A Minibinder on the Helical Face of Cas3''

The surface covered here is a mostly helical face of the target, with oily patches, several histidines and a few charged residues close together. It belongs to the CRISPR-associated endonuclease Cas3'' from Ruthenibacterium lactatiformans, a protein of the CRISPR defence that bacteria use against foreign DNA. The sequence used may be only one domain of it.

Target sequence: MENKFLAHIAEDGRERTVFEHLAGAASLAAEFSRPFGGEAQGLLAGTAHDIGKYSAAFQRRLTGDSRRVDHATAGAFECMGRGQPFAAFAVAGHHGGLPDGGGRRDGPEAATFWGRINRAGRGGLEPYGAWVREVSLPGGQPPPSQSRTRERACSLPACFIPA

The binder is a minibinder of 71 residues.

Starting binder sequence: QNISAIEIVILFALAYFEDGGGGNLEAFKSVVKRVKEYFEKNKDDFEDDQKESAEESFKSAEEFIKKKESQ

Predicted complex (target, then binder):
């Protein structure tokens, strides 16, 4: 069964779907990032940034459930899986600012970037898998130079704090 | 009109240029200027909490610029 997934319900009741929201964000983020060579990464970050809104938990929150839902970590996790740590950091921080990087071994309860990524990798997020029905992330496979290992992706951002 | 793009670009640029991997402060300032112009042009289309969130991103960008110019 097809479900309508909403990103936002305005004060006057107007609705915006997650897909419409992501498409608009991706286009602008790519455009604004082009002058410093970040067009592809801006496109990815914008496309991925709110895919966590596909979770049933987030959809219930839009209609009155008071429980808070972390929807930003899902997109960051998917960006990391594609070897794009700068996009992942931007996505992780788009509601609360850039997180501290932390360390690769941070526990899933840590609020650091790595704590959040490790929680996502252990299945600790609200299930958001419905996103694949509507959204295709740019760069559907890792870059050719990526080893698919944490070493390259985790050593890049200046936000990483040595253990 | 998409406030999320503002946050995404500013935070992506901050992460990229703070990493030091070839950051050009003038390029960063140009991006911030373009994003601010988009924000001001479309300001009336945003909710108050969206505007506050964008302004925090701009504040972070300005603090980064001040830090770099003082070095």
């Amino acid at each position: 069964m097809e479900n309508k997934f909403l990103a936002h319900i305005a004060e006057d009741g107007r609705e915006r779907t997650v897909f419409e929201h992501l498409a608009g964000a991706a286009s602008l983020a790519a455009e604004f990032s082009r002058p410093f060579g970040g067009e592809a990464q801006g496109l990815l970050a914008g496309t991925a940034h709110d895919i966590g809104k596909y979770s049933a938990a987030f959809q219930r929150r839009l209609t009155g459930d008071s429980r808070r839902v972390d929807h930003a970590t899902a997109g960051a996790f998917e960006c990391m899986g594609r070897g794009q740590p700068f996009a992942a950091f931007a996505v992780a921080g788009h509601h609360g600012g850039l997180p501290d990087g932390g360390g690769r071994r941070d526990g899933p309860e840590a609020a650091t970037f790595w704590g959040r990524i490790n929680r996502a990798g252990r299945g600790g997020l609200e299930p958001y898998g419905a996103w694949v029905r509507e959204v295709s992330l740019p760069g559907g496979q890792p870059p050719p130079s990526q080893s698919r290992t944490r070493e390259r992706a985790c050593s890049l951002p200046a936000c990483f704090i040595p253990a | 009109q998409n406030i999320s793009a503002i946050e995404i670009v500013i935070l992506f640029a901050l992460a990229y240029f703070e990493d030091g991997g070839g950051g050009n402060l003038e390029a960063f300032k140009s991006v911030v200027k373009r994003v601010k112009e988009y924000f001001e042009k479309n300001k009336d289309d945003f909710e108050d909490d969206q505007k506050e969130s964008a302004e925090e991103s701009f504040k972070s960008a300005e603090e980064f610029i001040k830090k770099k110019e003082s070095q």

Three regions of the target matter most. The first holds H21, A25, L28, F32 and, just beyond, P35 and F36. The second runs from G38 to D50 and includes Q41, A45 and H49. The third holds F86, A90 and H94, with L98 after it. The starting binder met them with a loop residue, N2, and two helices. On helix 1, F12 reached S33, F36, G38, Q41 and F86 of the target, while S4 hydrogen-bonded to H21 and H49. On helix 2, R34 formed a salt bridge with the target's E31, and Y38 lay against L28 and F32. Every structure and every effect on binding described below was computed by a structure prediction model, and none was measured in a laboratory. Each step was compared with the reference, meaning the best design up to that point.

The first step made the change E7Y, on helix 1. The modelled interface deteriorated sharply, and the starting design remained the reference. The binder's E7 had rested against the target's H94, whereas the tyrosine could not be placed with confidence. The larger ring was probably too bulky for this spot.

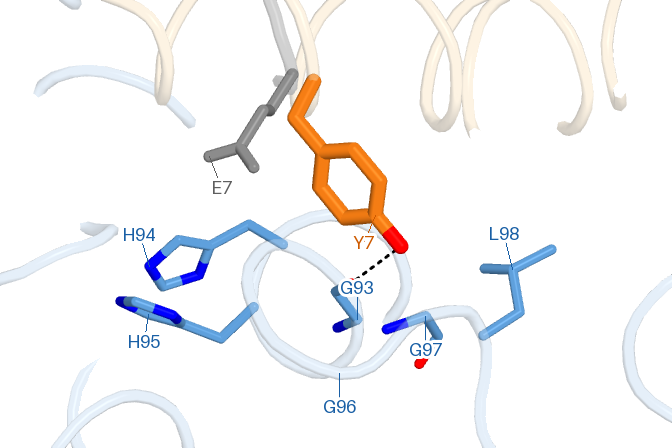
Close-up of E7Y, with the old side chain in gray, the new one in orange and target residues including H94, H95 and L98 in blue. Each close-up shows one of several predicted models, with close polar atoms joined by dashes; the text counts only contacts that most of the models share.

The next step made the change A13K, also on helix 1. The variant scored below the reference, which was kept. A13 had been a small contact against the target's F36, and the lysine found no reliable position there. A long, charged side chain probably suits a place beside an aromatic ring less well than a small, nonpolar one.

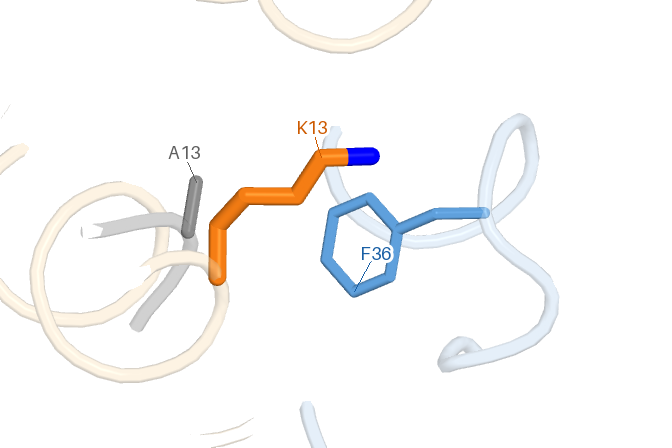
Close-up of A13K beside the target's F36.

Two changes came together in the following step: N2H in the loop and R34K on helix 2. Predicted affinity was lower, and the reference stayed as it was. H2 still touched the target's G24 and L28 but no longer A25. K34 lost the salt bridge to the target's E31 and only grazed P35. The lost salt bridge may have contributed, though the pair does not show which change cost more.

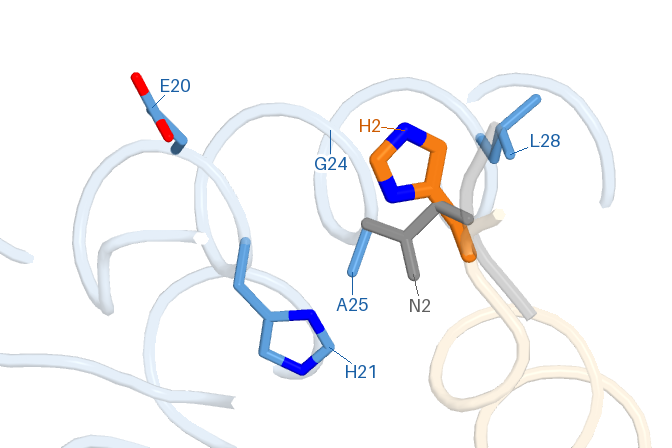
Close-up of N2H with the target's H21, G24, A25 and L28.

N2T was then combined with Y16L, on helix 1. This was a poorer predicted binder than the reference, so neither change was carried forward. N2 had sat against the target's G24, A25 and L28, and Y16 against F36 and F86. Neither replacement had a dependable modelled position. Leucine lacks the aromatic ring that had faced two phenylalanines, which may be part of the reason, but the two effects cannot be separated.

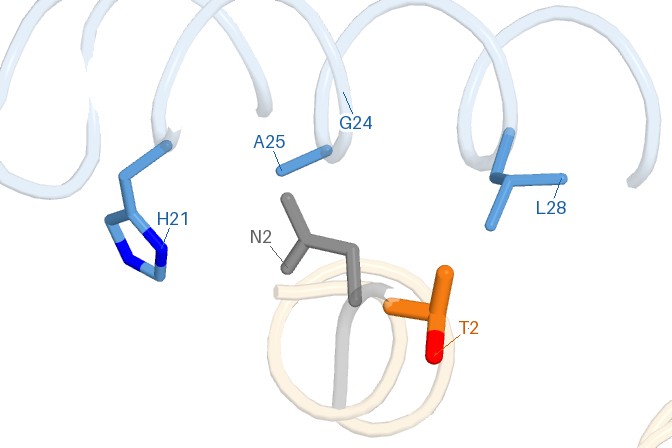
Close-up of N2T with the target's H21, G24, A25 and L28.

The next step made the single change S4D, near the start of helix 1. The variant ranked far higher and became the new reference. Like the serine, D4 hydrogen-bonded to the target's H21 and H49, and it now also lay against H21. An acidic group probably suits a pair of histidines, which can carry positive charge. The target's D50, also negative, was close by, so the fit was not free of tension.

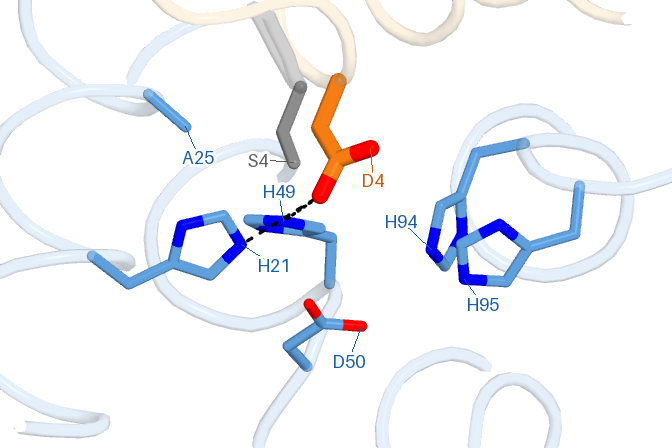
Close-up of S4D with the target's H21, H49, D50 and H94.

With D4 in place, L11I on helix 1 was paired with V31S on helix 2. The variant scored about level with the reference, which was retained. I11 kept the target's A90 and G93, gave up L98 and gained F89 and G97. S31 stayed against F36 and added a hydrogen bond to the backbone of F32. The new contacts seem to have roughly balanced what was lost.

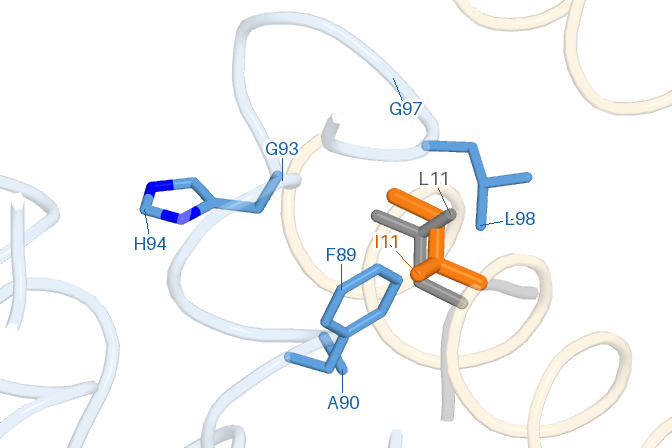
Close-up of L11I with the target's F89, A90, G93, G97 and L98.

V9S, on helix 1, was tried alone. Predicted affinity was essentially unchanged, and V9 stayed in the reference. The valine had touched the target's A29 and F32, and the serine kept only F32. This position apparently does not depend on an oily side chain.

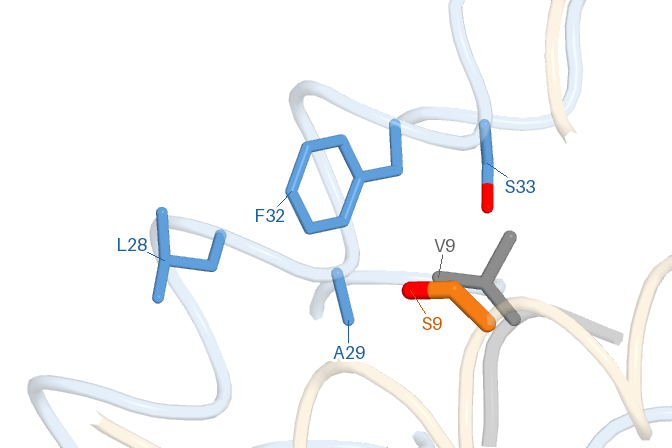
Close-up of V9S with the target's L28, A29, F32 and S33.

The next step joined E7T and F17E, both on helix 1. The modelled interface deteriorated, and the reference was unchanged. T7 still met the target's H94, but E17 had no lasting contact where F17 had lain against F36. Replacing an aromatic side chain with a charged one is a likely cost, although the pairing leaves the blame unassigned.

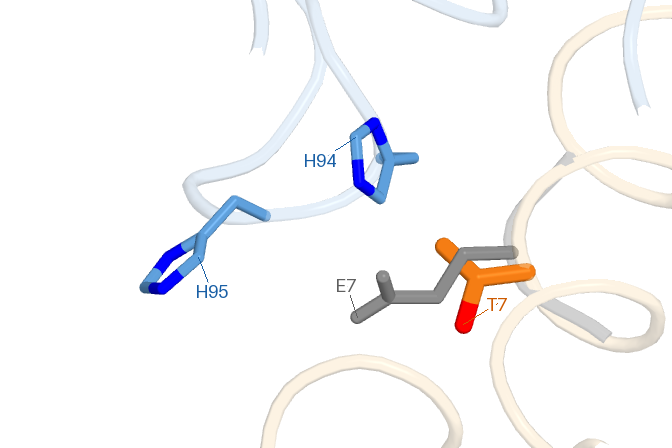
Close-up of E7T with the target's H94 and H95.

E7Y returned in the following step, this time with A15W, again on helix 1. The variant ranked far below the reference, which stood. Y7 now did touch the target's H94, and W15 reached F86, F89 and F160 where A15 had met only F86. Even so, the whole binder shifted and Y16 lost F86. Two larger side chains may have forced that movement.

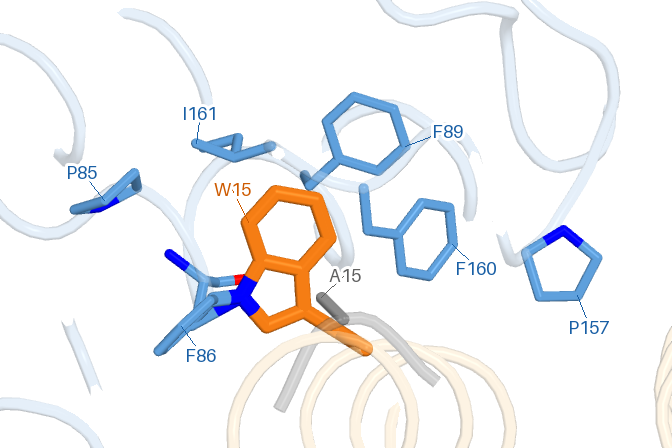
Close-up of A15W with the target's F86, F89, P157 and F160.

L14S on helix 1 was then made together with Y38W on helix 2. The result was a far poorer predicted binder, and both original residues were kept. L14 had only grazed the target's L98, and S14 did not hold even that. W38 kept the tyrosine's contacts with L28 and F32. Elsewhere, F12, Y16 and F17 each lost a contact, but the contacts at the two changed positions do not explain so large a drop.

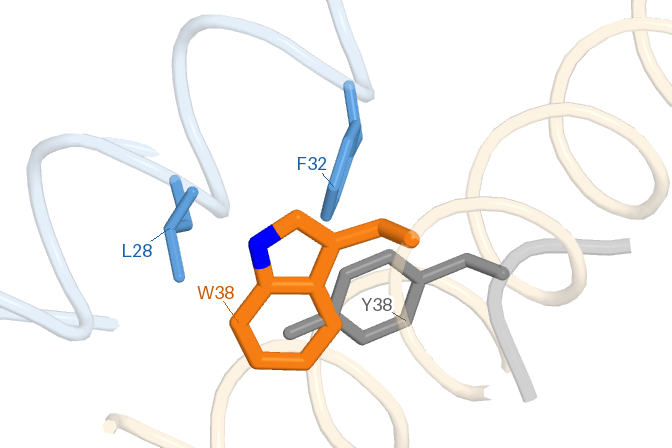
Close-up of Y38W with the target's L28 and F32.

Next came Y16W on helix 1 with V31E on helix 2. Predicted affinity was much lower, and the reference held. W16 kept the target's F36 and F86 but lost P143. E31 touched F32 and F36, so contact alone was not lacking. A negative charge between two phenylalanines is a plausible burden, but the tryptophan may share the cost.

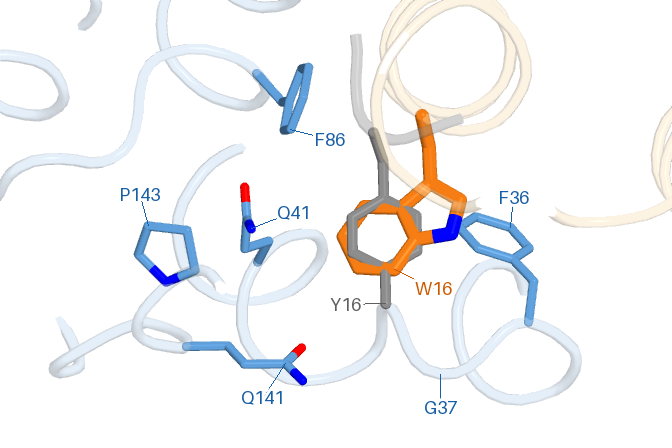
Close-up of Y16W with the target's F36, F86, Q141 and P143.

The step after that combined I8W and D19L, both on helix 1. The variant scored far below the reference, which was retained. I8 had lain against the target's A45 and H49, and D19 against F86. Neither new side chain settled into a trustworthy position. Tryptophan is much larger than isoleucine, so crowding is a reasonable inference at position 8, though D19L was never tested apart from it.

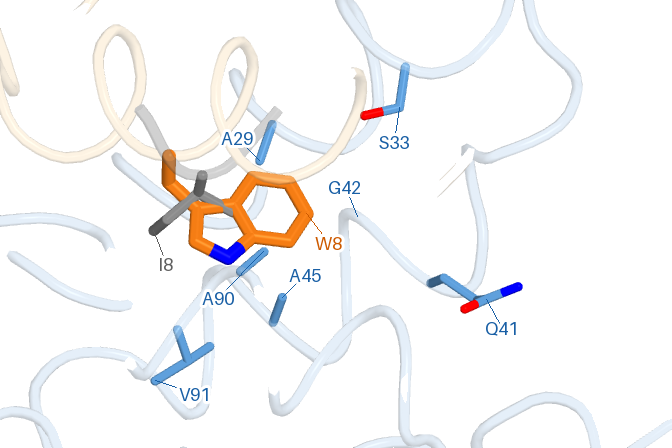
Close-up of I8W with the target's A29, G42, A45, A90 and V91.

N2D in the loop was paired with A27R on helix 2. The two designs ranked about equally, and the reference was left alone. D2 formed a salt bridge with the target's R16 and touched A25 and L28, while the hydrogen bond N2 had made to the backbone of H21 was gone. R27 lay against F36, which A27 had not steadily reached. One polar interaction seems to have been exchanged for another at little net effect.

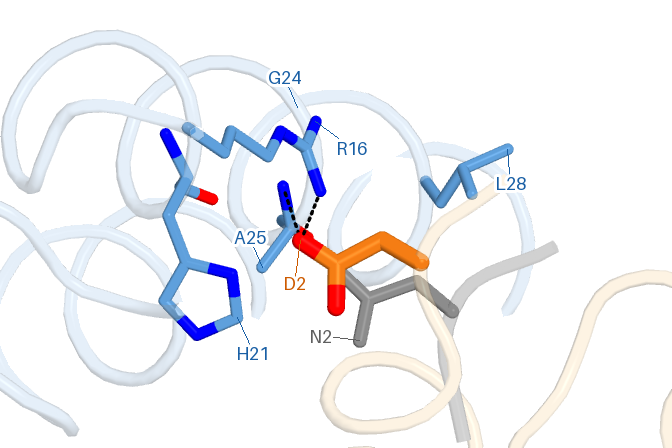
Close-up of N2D with the target's R16, H21, A25 and L28.

Y38I, on helix 2, was tried by itself. The variant was a poorer predicted binder, so the tyrosine stayed. I38 kept the target's F32 but lost L28, and F12 and Y16 each gave up a contact elsewhere. The smaller side chain, without a ring, probably covers less of this oily patch.

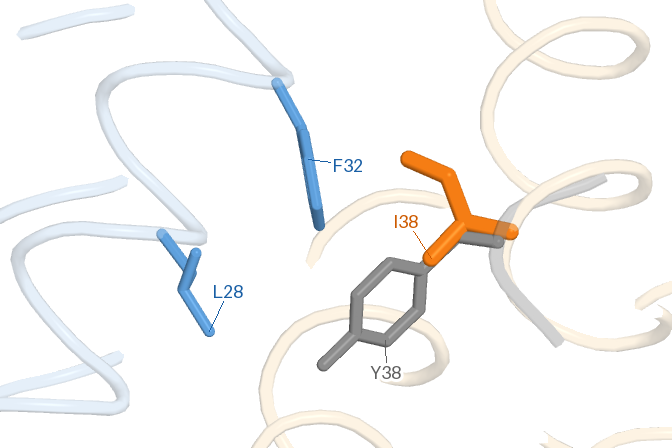
Close-up of Y38I with the target's L28 and F32.

The following step combined V9S on helix 1 with V31S on helix 2. The modelled interface improved, and both serines entered the new reference. S9 again kept the target's F32 and lost A29. S31 hydrogen-bonded to the backbone of F32 and lay against P35 and F36. V9S alone had made almost no difference, so V31S was probably needed for the gain. Serine can form a hydrogen bond that valine's side chain cannot.

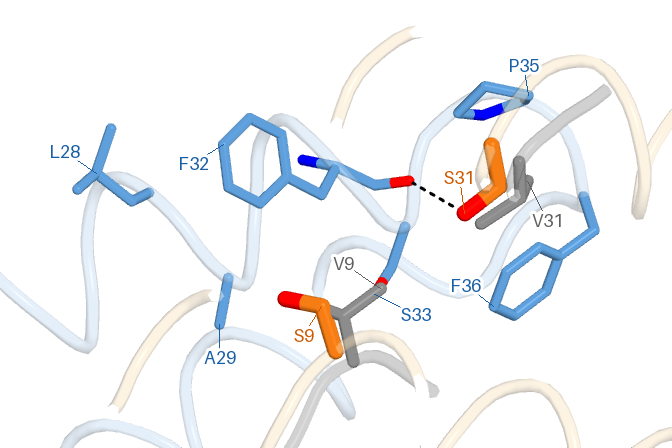
Close-up of V9S and V31S with the target's A29, F32, S33, P35 and F36.

From this reference, S9E and L14K were made together on helix 1. The variant ranked far lower, and S9 and L14 were kept. E9 touched the target's F32 and S33 and hydrogen-bonded to S33, while K14 sat more firmly against L98 than the leucine had. The contacts at these positions grew, so they do not explain the result. Placing charge beside oily residues is one possible cost.

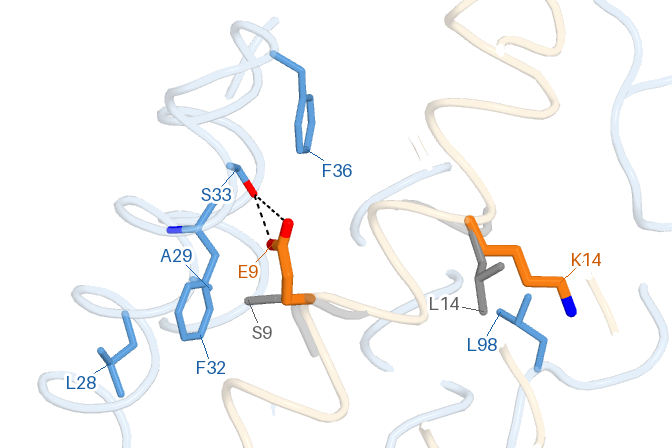
Close-up of S9E and L14K with the target's F32, S33 and L98.

F12V and F17E, both on helix 1, formed the next pair. Predicted affinity was far lower, and the reference did not change. F12 had touched the target's S33, F36, G38, Q41, G42 and F86, but V12 kept only F36. E17 only brushed F36. Valine is probably too small to fill the space of a phenylalanine, although F17E may have added to the loss.

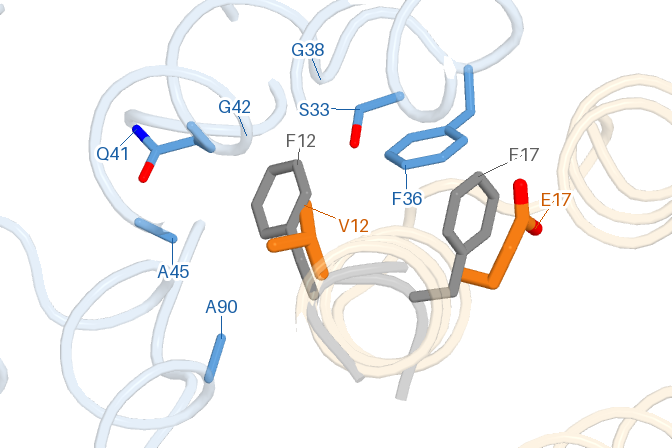
Close-up of F12V and F17E with the target's S33, F36, G38, Q41 and G42.

A5L on helix 1 was then joined with R34K on helix 2. The variant scored far below the reference, and neither change was adopted. A5 had sat against the target's A25 and L28. R34 had held E31 through a salt bridge and a hydrogen bond to its backbone, despite the target's own R34 nearby. No reliable position emerged for L5 or K34. Leucine's extra bulk is a possible cause, but the pair cannot settle it.

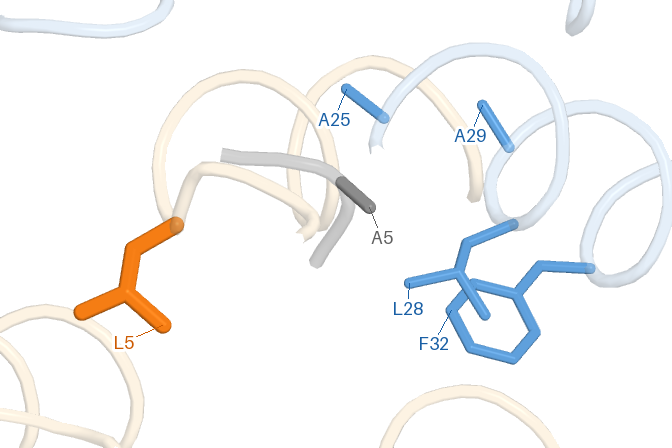
Close-up of A5L, laid onto the earlier design's pose, with the target's A25, L28, A29 and F32.

The next step made the changes E7H on helix 1 and A27S on helix 2. Predicted affinity was higher, and the variant became the reference. H7 lay against the target's H94, which E7 had only brushed, and D4 now touched H94 as well. S27 kept A27's contact with F36. The firmer contact at H94 may have helped, but no step tested either change alone.

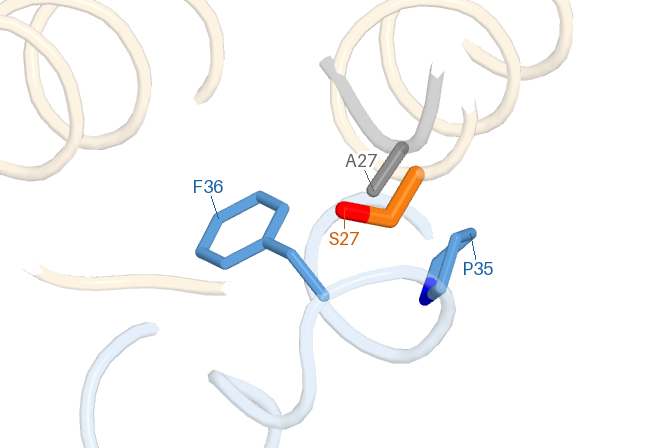
Close-up of A27S with the target's P35 and F36.

That variant was the best design of all, and it ranked far higher than the starting one, with a confidently predicted interface. It carries five changes: S4D, E7H, V9S, A27S and V31S. Whether it binds in reality is unknown.

Final binder sequence: QNIDAIHISILFALAYFEDGGGGNLESFKSSVKRVKEYFEKNKDDFEDDQKESAEESFKSAEEFIKKKESQ

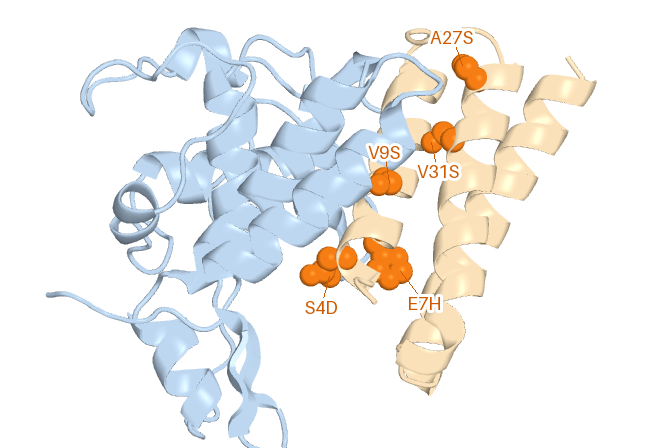
The whole final complex, with the target in pale blue, the binder in pale orange and the side chains that differ from the start as orange spheres.

For this target, the predictions favor an acidic residue at binder position 4, facing H21 and H49. This is the clearest lesson, because S4D was tested alone and its effect was large. Position 7, facing H94, did well with histidine, though only alongside A27S. Tyrosine there did badly both times, once on its own.

Around F32, P35 and F36, the predictions favor small polar side chains at positions 9 and 31. Serine was neutral at position 9 by itself and part of a gain when position 31 was serine too. Glutamate appeared in a much poorer design at each position, always with a second change.

Aromatic side chains appear to carry much of the rest. Y38 is favored over isoleucine by a direct test. F12, F17 and Y16 are favored too, but every replacement for them came with another change. A13 is best left small, since lysine alone was worse there. Keeping A5 small, I8 moderate in size and R34 as arginine beside E31 is also favored, more tentatively, because those positions were changed only in pairs. At N2, aspartate was roughly neutral in a pair, while histidine and threonine appeared only in poorer pairs.

What the predictions advise against is bulk where the helix lies close to the target, and charge set against its phenylalanines. Added contacts were not a dependable guide, since some designs that gained them still ranked far lower.